The target is a tetratricopeptide repeat protein from Saccharopolyspora shandongensis, or possibly one domain of it. The binding site runs across several helices and their connecting loops and takes in part of the C-terminal tail. It is rich in arginine and lysine, with hydrophobic residues among them.

The target sequence: MWRETWQRRRRVLGEDHPGTLIAAAHYCRILIRMNRAAQARPLLADVHKRQQKIFGSDNPDVLSTYLSLAVALYRVGKVGRARHVADSVMAGYRRKFGEGADQVRDAEEQLKPILRVKSRPSKRR

The starting binder, an antibody Fv with heavy and light chains: VH: QVQLQESGPGLVKPSETLSLTCTVSGGSIIRDGQEWGWIRQPPGKGLEWIGSIILSIVTLYNPSLKSRVTISVDTSKNQFSLKMNSMTAADTAVYYCARSSTIKSSKTPDHQYLNFNYWGQGTLVTVSS VL: QSALTQPPSVSGAPGQRVAISCTGSSANIYDDDVEHWYQQLPRTAPKLLIYGGDNRLSGVPDRFSGSQSGTSASLVITGLQPEDEADYFCQSEDDDDVEWVFGTGTKVTVL

In silico complex, binder last:
């Protein structure tokens, strides 16, 4: 369903069209649910990069894609990178919706195992 | 099982376009669980990823090469191809096509890894006047 | 920042231990990035040995092992054999700019 919608939108609307990117993100979420996070990860990274340029980092669709990227990174063993992304996602949801909002609580629950990963000190030049 | 074979010219003149084809046997390129890539290796040097097809329809490219590289698929022939414009002597290399697949860890079963686990034999492309 | 740094060469006598380091750019590699290792015999394509830092591919002798610590990964060969003379490459995924990043390569010489 979403794979075919994504392919059609790529052909008709182009690779960078907002509707194409939304369809790609939906397909990637299906891949994650099907235990295929490794195939979703590179597409999620590409979609997020393109969406961020079009909509800005705090747009709800961009945050939703970035949340999915954190989950995919965790599933492929990049747990520190996943925690870094998850922290950015939570900060974005809190800026956009406010600390007590349902959207913040829902994001936190989805990212729960990742948010429990111990952070390492950030690397310096 | 899966076998990949590069084909194309071994000699290209400076400024011309390289065109290579990878023919896949023992598997189908339209299955969306694999990544089909082009990787090159200058003589005596390391490997450089050029680009890949993921999920059967998306091409991703090495940013340093993106402006002059196109990767395409011919599903009827079970082939994918590389075109690289504006070739220079620095592009002299062995060119490989490869397939990646998901492997699950026996030590960490929740983790999935993509890696290039099938490679063609490689074809040397020399850029010379 | 598009390559992982490896020593150009290491050598050892048969039966000895050699180690190959793989170090990413400090700005672009997180401590827990997954590293893969490939062996390349002369005039052949690379062959996967180690995936996910420390998982041996089926059929790879247990004298090959991998580890990862910080921004650095290592491939260790114990009980070095003449057939281990080859080039060895590490590899990681980079989701910012380049999906596949390979190391500069290490030639292992058996004395």
């Amino acid at each position: 369903m979403w794979r075919e919608t994504w392919q059609r939108r790529r052909r008709v609307l182009g690779e960078d069209h907002p509707g194409t990117l939304i369809a790609a993100a939906h397909y990637c979420r299906i891949l994650i649910r099907m235990n295929r996070a490794a195939q979703a990860r590179p597409l999620l990274a590409d979609v997020h990069k393109r969406q961020q340029k079009i909509f800005g980092s705090d747009n709800p669709d961009v945050l939703s894609t970035y949340l999915s990227l954190a989950v995919a990174l965790y599933r492929v063993g990049k747990v520190g990178r996943a925690r870094h992304v998850a922290d950015s996602v939570m900060a974005g949801y809190r800026r956009k919706f406010g600390e007590g909002a349902d959207q913040v609580r829902d994001a936190e629950e989805q990212l729960k195992p990742i948010l429990r990963v111990k952070s390492r000190p950030s690397k310096r030049r | 099982q899966v076998q990949l074979q590069e084909s194309g010219p071994g000699l290209v003149k400076p400024s011309e376009t390289l065109s290579l084809t990878c023919t896949v046997s023992g598997g189908s390129i339209i299955r969306d669980g694999q990544e089909w890539g082009w990787i090159r290796q200058p003589p005596g040097k390391g490997l450089e990823w050029i680009g890949s097809i993921i999920l059967s329809i998306v091409t991703l490219y090495n940013p340093s090469l993106k402006s002059r590289v196109t990767i395409s698929v011919d599903t009827s022939k079970n082939q994918f191809s590389l075109k690289m414009n504006s070739m220079t002597a620095a592009d002299t290399a062995v060119y490989y096509c490869a397939r990646s697949s998901t492997i699950k860890s026996s030590k960490t079963p929740d983790h999935q890894y993509l890696n290039f686990n099938y490679w063609g034999q490689g074809t040397l492309v020399t850029v010379s006047s | 920042q598009s390559a992982l740094t490896q020593p150009p060469s290491v050598s050892g006598a048969p039966g000895q231990r050699v180690a190959i380091s793989c170090t990413g750019s400090s700005a672009n590699i997180y401590d827990d990035d997954v590293e893969h290792w490939y062996q390349q015999l002369p005039r052949t394509a690379p062959k996967l040995l180690i995936y996910g830092g420390d998982n041996r591919l089926s059929g790879v002798p247990d004298r090959f092992s991998g580890s990862q610590s910080g921004t650095s990964a290592s491939l260790v060969i114990t009980g070095l054999q003449p057939e281990d003379e080859a080039d060895y490459f590490c590899q990681s995924e980079d989701d910012d700019d380049v999906e596949w990043v390979f190391g500069t390569g290490t030639k292992v010489t058996v004395l």

Residues are numbered sequentially along each chain, not by an antibody scheme. Every structure and binding outcome here is computed rather than measured. Each variant is compared with the parent sequence, meaning the best design up to that point.

## Heavy D110P

Heavy Asp110, in CDR-H3, only grazes target Arg75. What does D110P do to predicted binding?

Essentially nothing. Proline grazes the same arginine, and heavy His111 gains contact with target Val76. The loop seems to tolerate a rigid residue here.

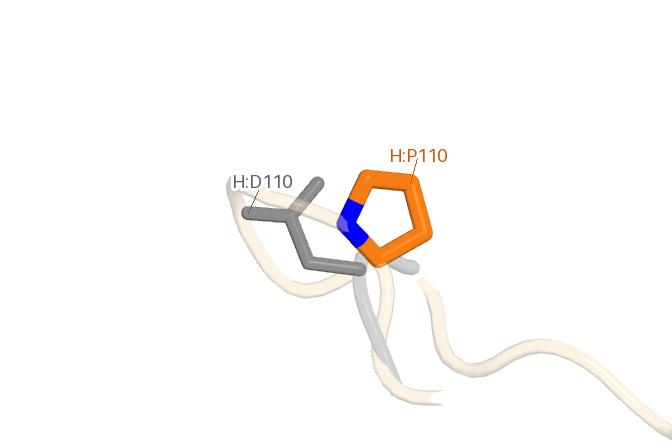
Heavy D110P, with no target residue near enough to draw; close-ups show old side chains in gray, new ones in orange and target residues in blue. Throughout, dashed lines are the polar contacts of just the one model drawn; only those that persist from model to model count as bonds in the text.

## Heavy L60P

Heavy Leu60, in CDR-H2, rests against target Asp46. How does L60P change the expected affinity?

It lowers it sharply, and the complex can no longer be modelled with confidence. Proline restricts the backbone and cannot donate a backbone hydrogen bond, so it may distort CDR-H2 as well as removing the leucine's contact.

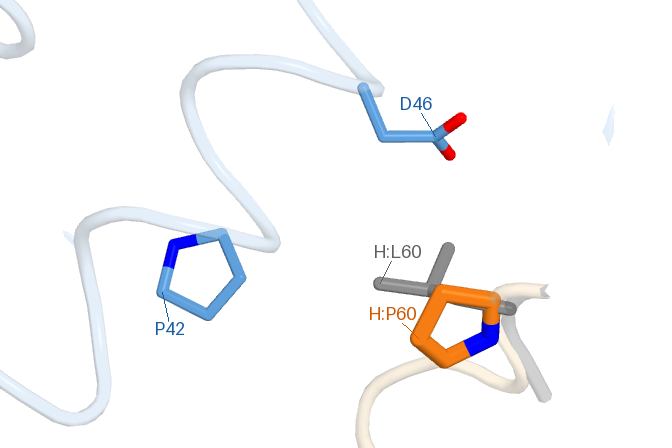
Heavy L60P, overlaid on the parent's pose, with target Pro42 and Asp46.

## Light D95N

Light Asp95, in CDR-L3, forms a salt bridge with target Arg81. Before D95N goes on an order sheet, should we expect it to hurt binding?

No, it is predicted to be neutral. Asparagine only brushes Arg81, while heavy Val58 picks up target Leu43. The salt bridge apparently contributes little.

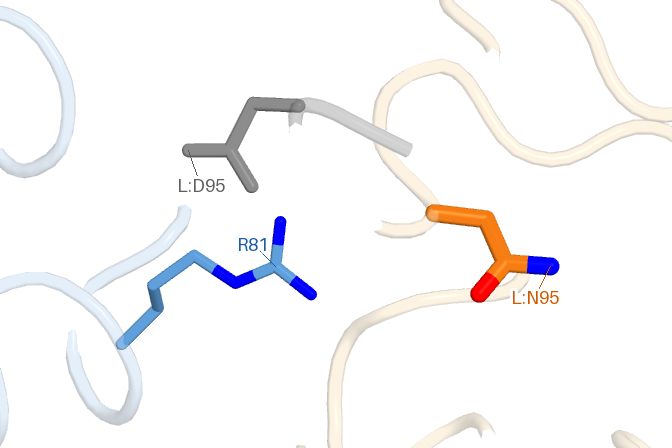
Light D95N beside target Arg81, with the parent overlaid on the new pose.

## Heavy H111R

Heavy His111, in CDR-H3, lies against target Gly77. Is the H111R variant a stronger binder in the prediction?

No, it does about as well. Arginine keeps the Gly77 contact, and light Tyr30 gains one with target Gly80. The added charge finds no partner, which may explain the indifference.

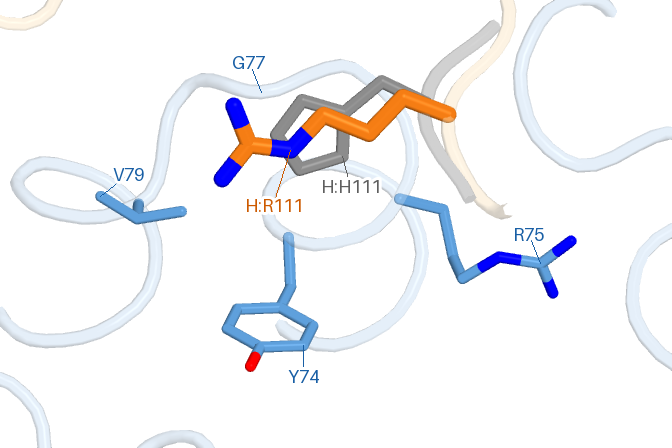
Heavy H111R with target Tyr74, Arg75, Gly77 and Val79.

## Light D95E

Light Asp95 pairs with target Arg81. What consequence does the longer acid of D95E have for predicted binding?

None to speak of. Glutamate leans on Arg81 without forming the salt bridge. Hydrogen bonds from heavy Thr102 to target Gln39 and from light Asp32 to the target Val79 backbone also go. Both changes at this position suggest the bridge is dispensable.

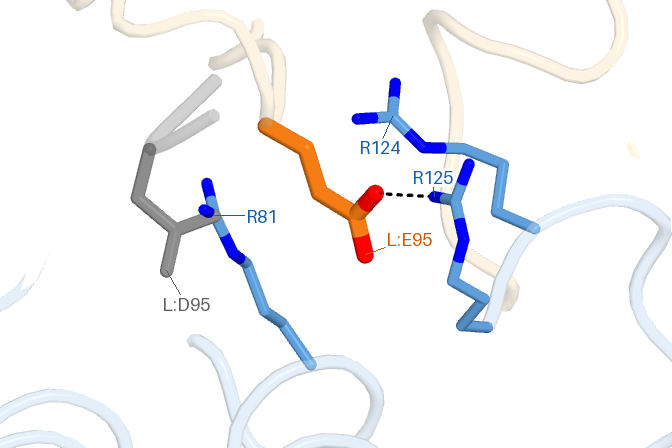
Light D95E with target Arg81, Arg124 and Arg125, the parent overlaid on the new pose.

## Heavy D32S

Heavy Asp32, in CDR-H1, forms salt bridges with target Arg3 and Arg36 and a hydrogen bond with Tyr27. How does D32S change affinity?

The prediction leaves it about the same, although serine manages only a glancing contact with Arg36. Exposed charges give up favorable interactions with water when they pair, so the net gain from these bridges may have been small.

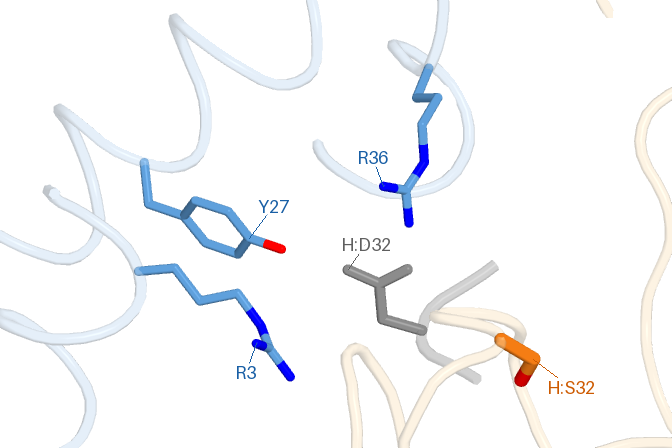
Heavy D32S with target Arg3, Tyr27 and Arg36.

## Heavy D110N

Heavy Asp110 sits just within reach of target Arg75. Does removing its charge with D110N hurt binding?

No, the computed effect is essentially neutral. Asparagine stays at the fringe of Arg75, and light Tyr30 gains contact with target Lys123. With proline also tolerated, this position seems to need no charge.

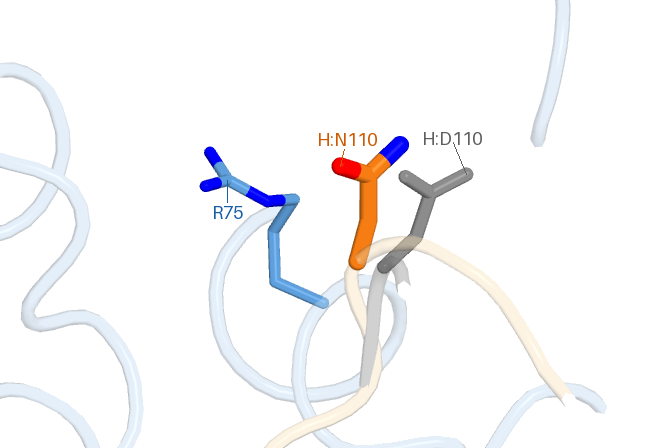
Heavy D110N beside target Arg75.

## Light D32Y

Light Asp32, in CDR-L1, lies along target Lys78, Val79 and Gly80, hydrogen bonding to the backbone of the latter two. Is the D32Y variant a stronger binder?

No, it is predicted to bind about as well. Tyrosine gives up those interactions and merely skims target Arg81. The contacts do not explain why this costs so little.

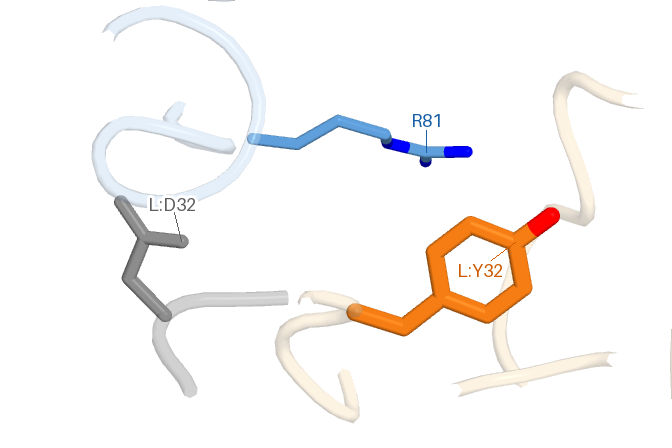
Light D32Y beside target Arg81, with the parent overlaid on the new pose.

## Light D31T

Light Asp31, in CDR-L1, rests on target Arg120 and forms salt bridges with it and Lys123. What does D31T do to binding?

Predicted binding is about unchanged. Threonine sits against Lys123 without the bridges, while light Tyr30 loses target His84 and light Asp32 loses target Lys78. The target's tail may be too mobile for charge pairs there to count for much.

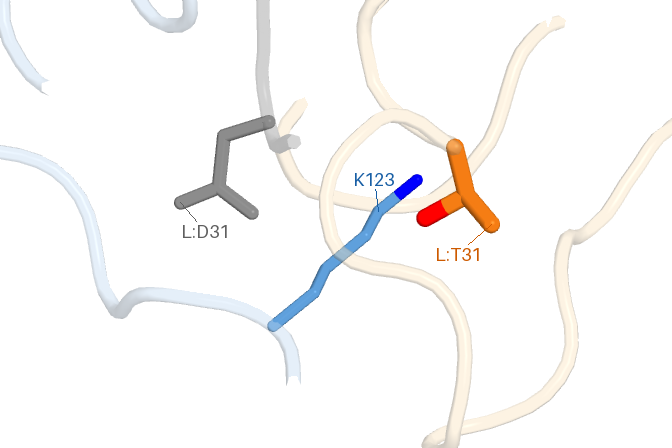
Light D31T beside target Lys123, with the parent overlaid on the new pose.

## Light Y30K

Light Tyr30, in CDR-L1, packs against target Arg81 and His84. How does Y30K change the modelled affinity?

It probably leaves it unchanged. Lysine hardly reaches target Lys123, light Asp31 lets go of target Arg120, and heavy Gln112 loses its hydrogen bond to the target Ala37 backbone. CDR-L1 appears to be a forgiving edge of this interface.

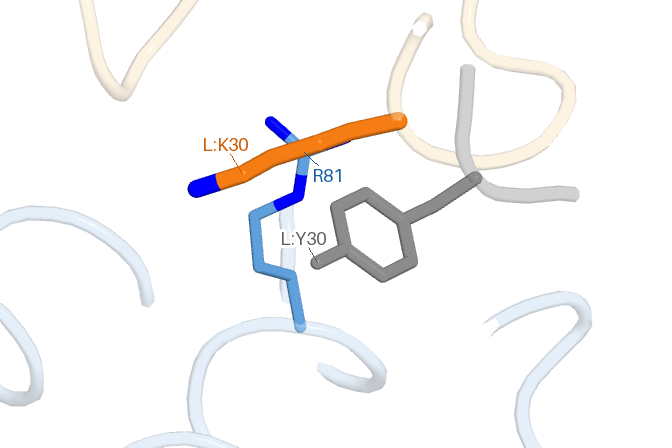
Light Y30K near target Arg81, with the parent overlaid on the new pose.

## Light S26I

Light Ser26, in CDR-L1, brushes Arg124 and Arg125 at the target's very end. Would S26I hurt binding?

No, the prediction is about level. Isoleucine only grazes Arg125, and this charged tail probably offers it nowhere to bury itself.

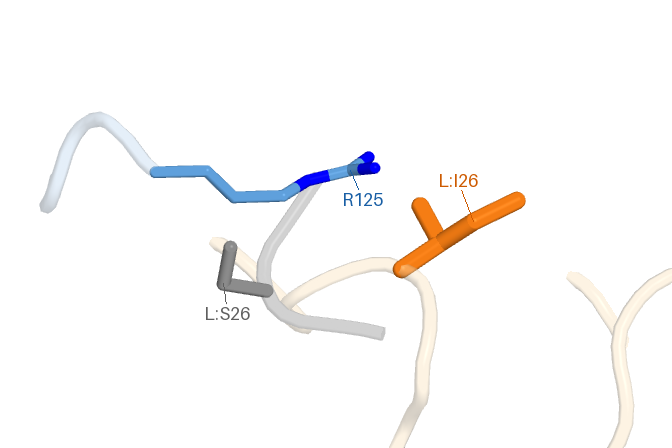
Light S26I beside target Arg125, with the parent overlaid on the new pose.

## Light E93T

Light Glu93, in CDR-L3, packs against target Arg41, forms a salt bridge with it, and makes a backbone hydrogen bond with target Lys78. Is the E93T variant a stronger binder?

Yes, it is predicted to be stronger, and it becomes the parent sequence. Threonine makes a backbone hydrogen bond with Arg41, while light Glu99 takes up the salt bridge. CDR-L3 is crowded with acids, so a smaller, neutral residue may ease their mutual repulsion while leaving the arginine a partner.

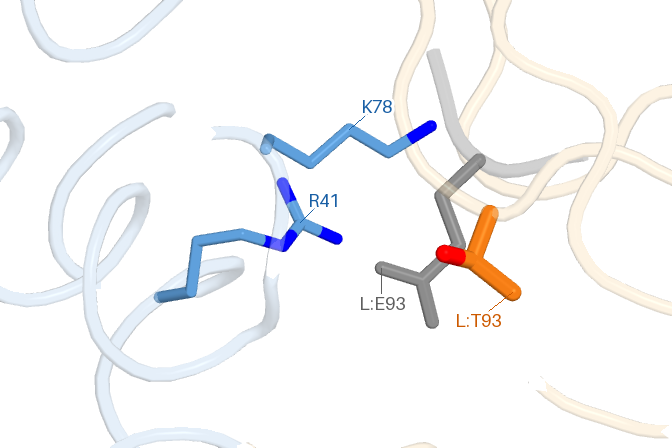
Light E93T with target Arg41 and Lys78.

## Heavy E35F

Heavy Glu35, in CDR-H1, has no consistent contact with the target. What consequence does E35F have for binding?

Predicted binding becomes stronger, and the change joins light E93T in the parent sequence. Phenylalanine packs against target Gln39 and Pro42. Backbone hydrogen bonds appear between heavy Gly33 and target Gln39, and between light Thr93 and target Lys78. Light Asp32 gains a salt bridge with target Arg120, though light Glu99 loses its bridge with Arg41.

The likely benefit is that an idle charge gives way to a ring that can cover the nonpolar face of a proline.

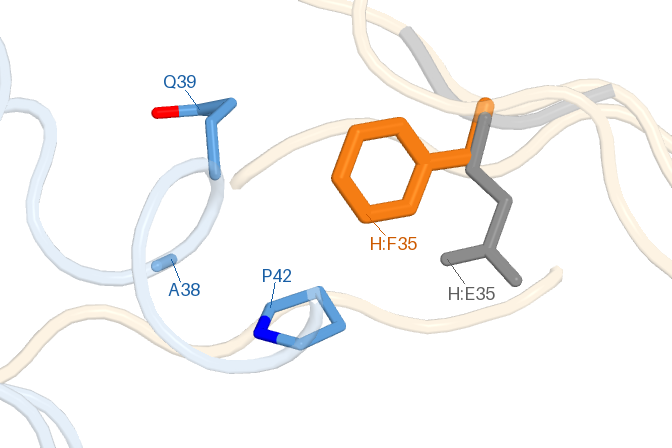
Heavy E35F with target Ala38, Gln39 and Pro42.

## Heavy S56F

Heavy Ser56, in CDR-H2, makes only slight contact with target Arg3. How does S56F change affinity?

It is predicted to lower it, so serine stays. The ring only skims target Gln7. Neighboring heavy Ile57 gains contacts with target Gln7, Tyr27 and Leu43, but heavy Ile54 loses target Pro42, and heavy Asp32 loses hydrogen bonds with target Tyr27 and Arg36. The extra bulk seems to shift the loop without finding a pocket of its own.

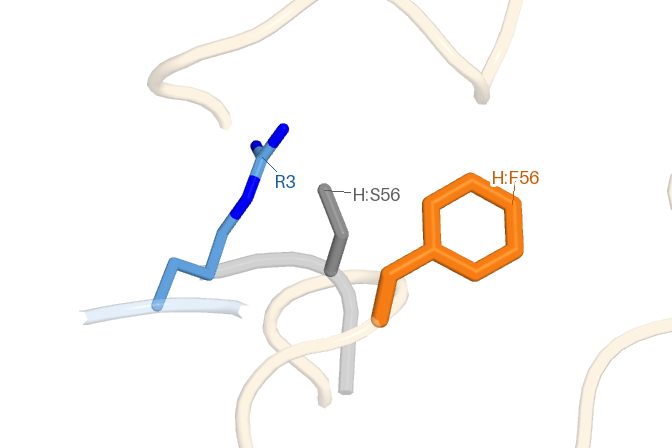
Heavy S56F beside target Arg3.

## Heavy L55A

Heavy Leu55, in CDR-H2, packs against target Leu31, Gln39 and Leu43 and makes a backbone hydrogen bond with Arg3. Does L55A hurt binding?

Yes, predicted binding suffers, and the parent keeps its leucine. Alanine preserves the backbone bond but none of the packing. Heavy Ile54 also loses target Pro42, and new contacts elsewhere, such as heavy Leu114 with target Gln39, do not compensate. A methyl group is probably too short to fill this hydrophobic patch.

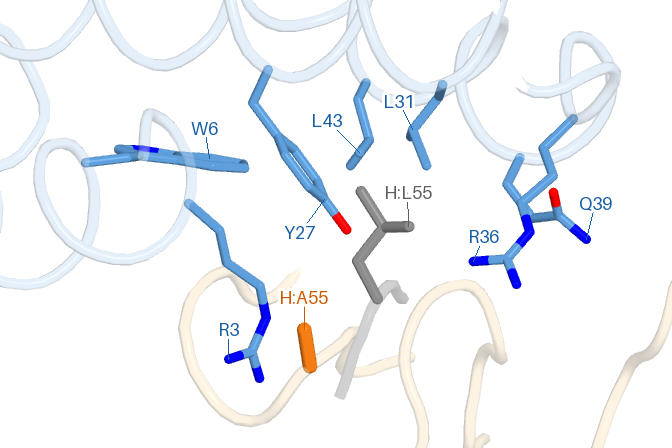
Heavy L55A with target residues including Arg3, Leu31, Gln39 and Leu43.

## Heavy Q112D

Heavy Gln112, in CDR-H3, hydrogen bonds to target Asn35 and to the backbone of Asn35, Ala37 and Ala38. It also packs against Arg36 and Ala38 and pairs backbone to backbone with Arg75. Is the Q112D variant a stronger binder?

Yes, the prediction is stronger, and this becomes the parent sequence. Aspartate keeps all those interactions except the ones with Asn35, whose backbone now bonds to heavy Lys104. Light Asn28 and Asp33 gain contacts with target Arg81, while heavy Leu55 loses target Gln39 and heavy Leu114 loses target Ala38.

Ala37 and Ala38 begin a target helix, where backbone NH groups lack partners. A short, negative side chain suits such a spot and probably caps it better than glutamine.

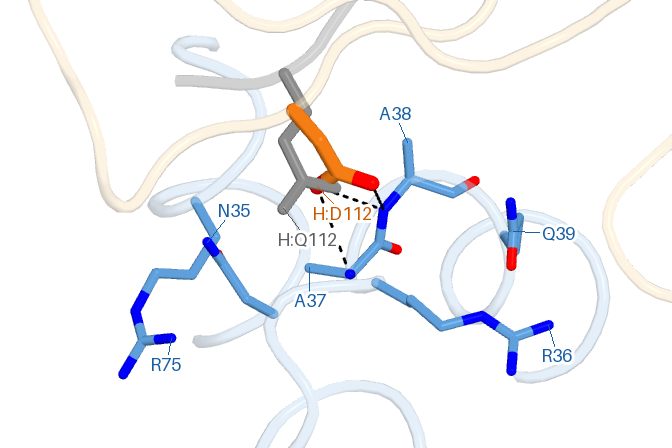
Heavy Q112D with target Asn35, Arg36, Ala37, Ala38, Gln39 and Arg75.

## Heavy I54S

Heavy Ile54, in CDR-H2, sits against target Pro42 and Leu43. What does I54S do to binding?

Predicted binding becomes much weaker, so isoleucine stays. Serine makes no lasting contact, and heavy Leu55 comes away from target Leu31 and Leu43. Heavy Phe35 reaches Leu43, but that is no rescue. Isoleucine appears both to cover the hydrophobic patch and to hold its neighbor in place.

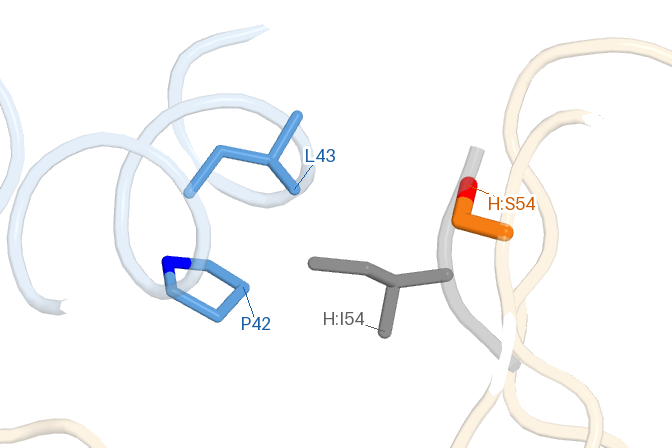
Heavy I54S with target Pro42 and Leu43.

## What this target wants

The best design carries light E93T + heavy E35F + heavy Q112D. It is predicted to bind far better than the start, with a confidently modelled interface.

Its sequence: VH: QVQLQESGPGLVKPSETLSLTCTVSGGSIIRDGQFWGWIRQPPGKGLEWIGSIILSIVTLYNPSLKSRVTISVDTSKNQFSLKMNSMTAADTAVYYCARSSTIKSSKTPDHDYLNFNYWGQGTLVTVSS VL: QSALTQPPSVSGAPGQRVAISCTGSSANIYDDDVEHWYQQLPRTAPKLLIYGGDNRLSGVPDRFSGSQSGTSASLVITGLQPEDEADYFCQSTDDDDVEWVFGTGTKVTVL

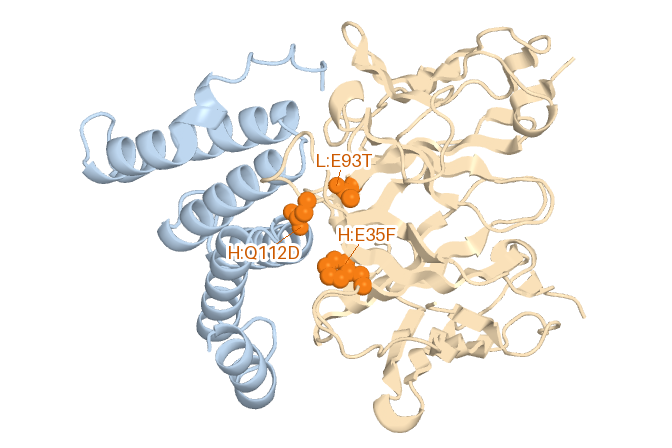
The final complex, with the target in pale blue, the binder in pale orange and the changed side chains as orange spheres.

Above all, the predictions favor hydrophobic cover for target Leu31, Pro42 and Leu43 and the adjoining Gln39. That means substantial aliphatic side chains at heavy 54 and 55 and an aromatic ring at heavy 35. They also favor aspartate at heavy 112, facing the helix start at target Ala37 and Ala38, and a small, neutral, polar residue at light 93, beside target Arg41 and Lys78.

They argue against shrinking heavy Ile54 or Leu55, putting a bulky ring at heavy 56, or placing proline at heavy 60. Despite the target's many positive charges, individual salt bridges from heavy 32, light 31 and light 95 looked dispensable in the starting design. Packing and well-placed backbone hydrogen bonds appear to matter more here than matching every arginine with an acid.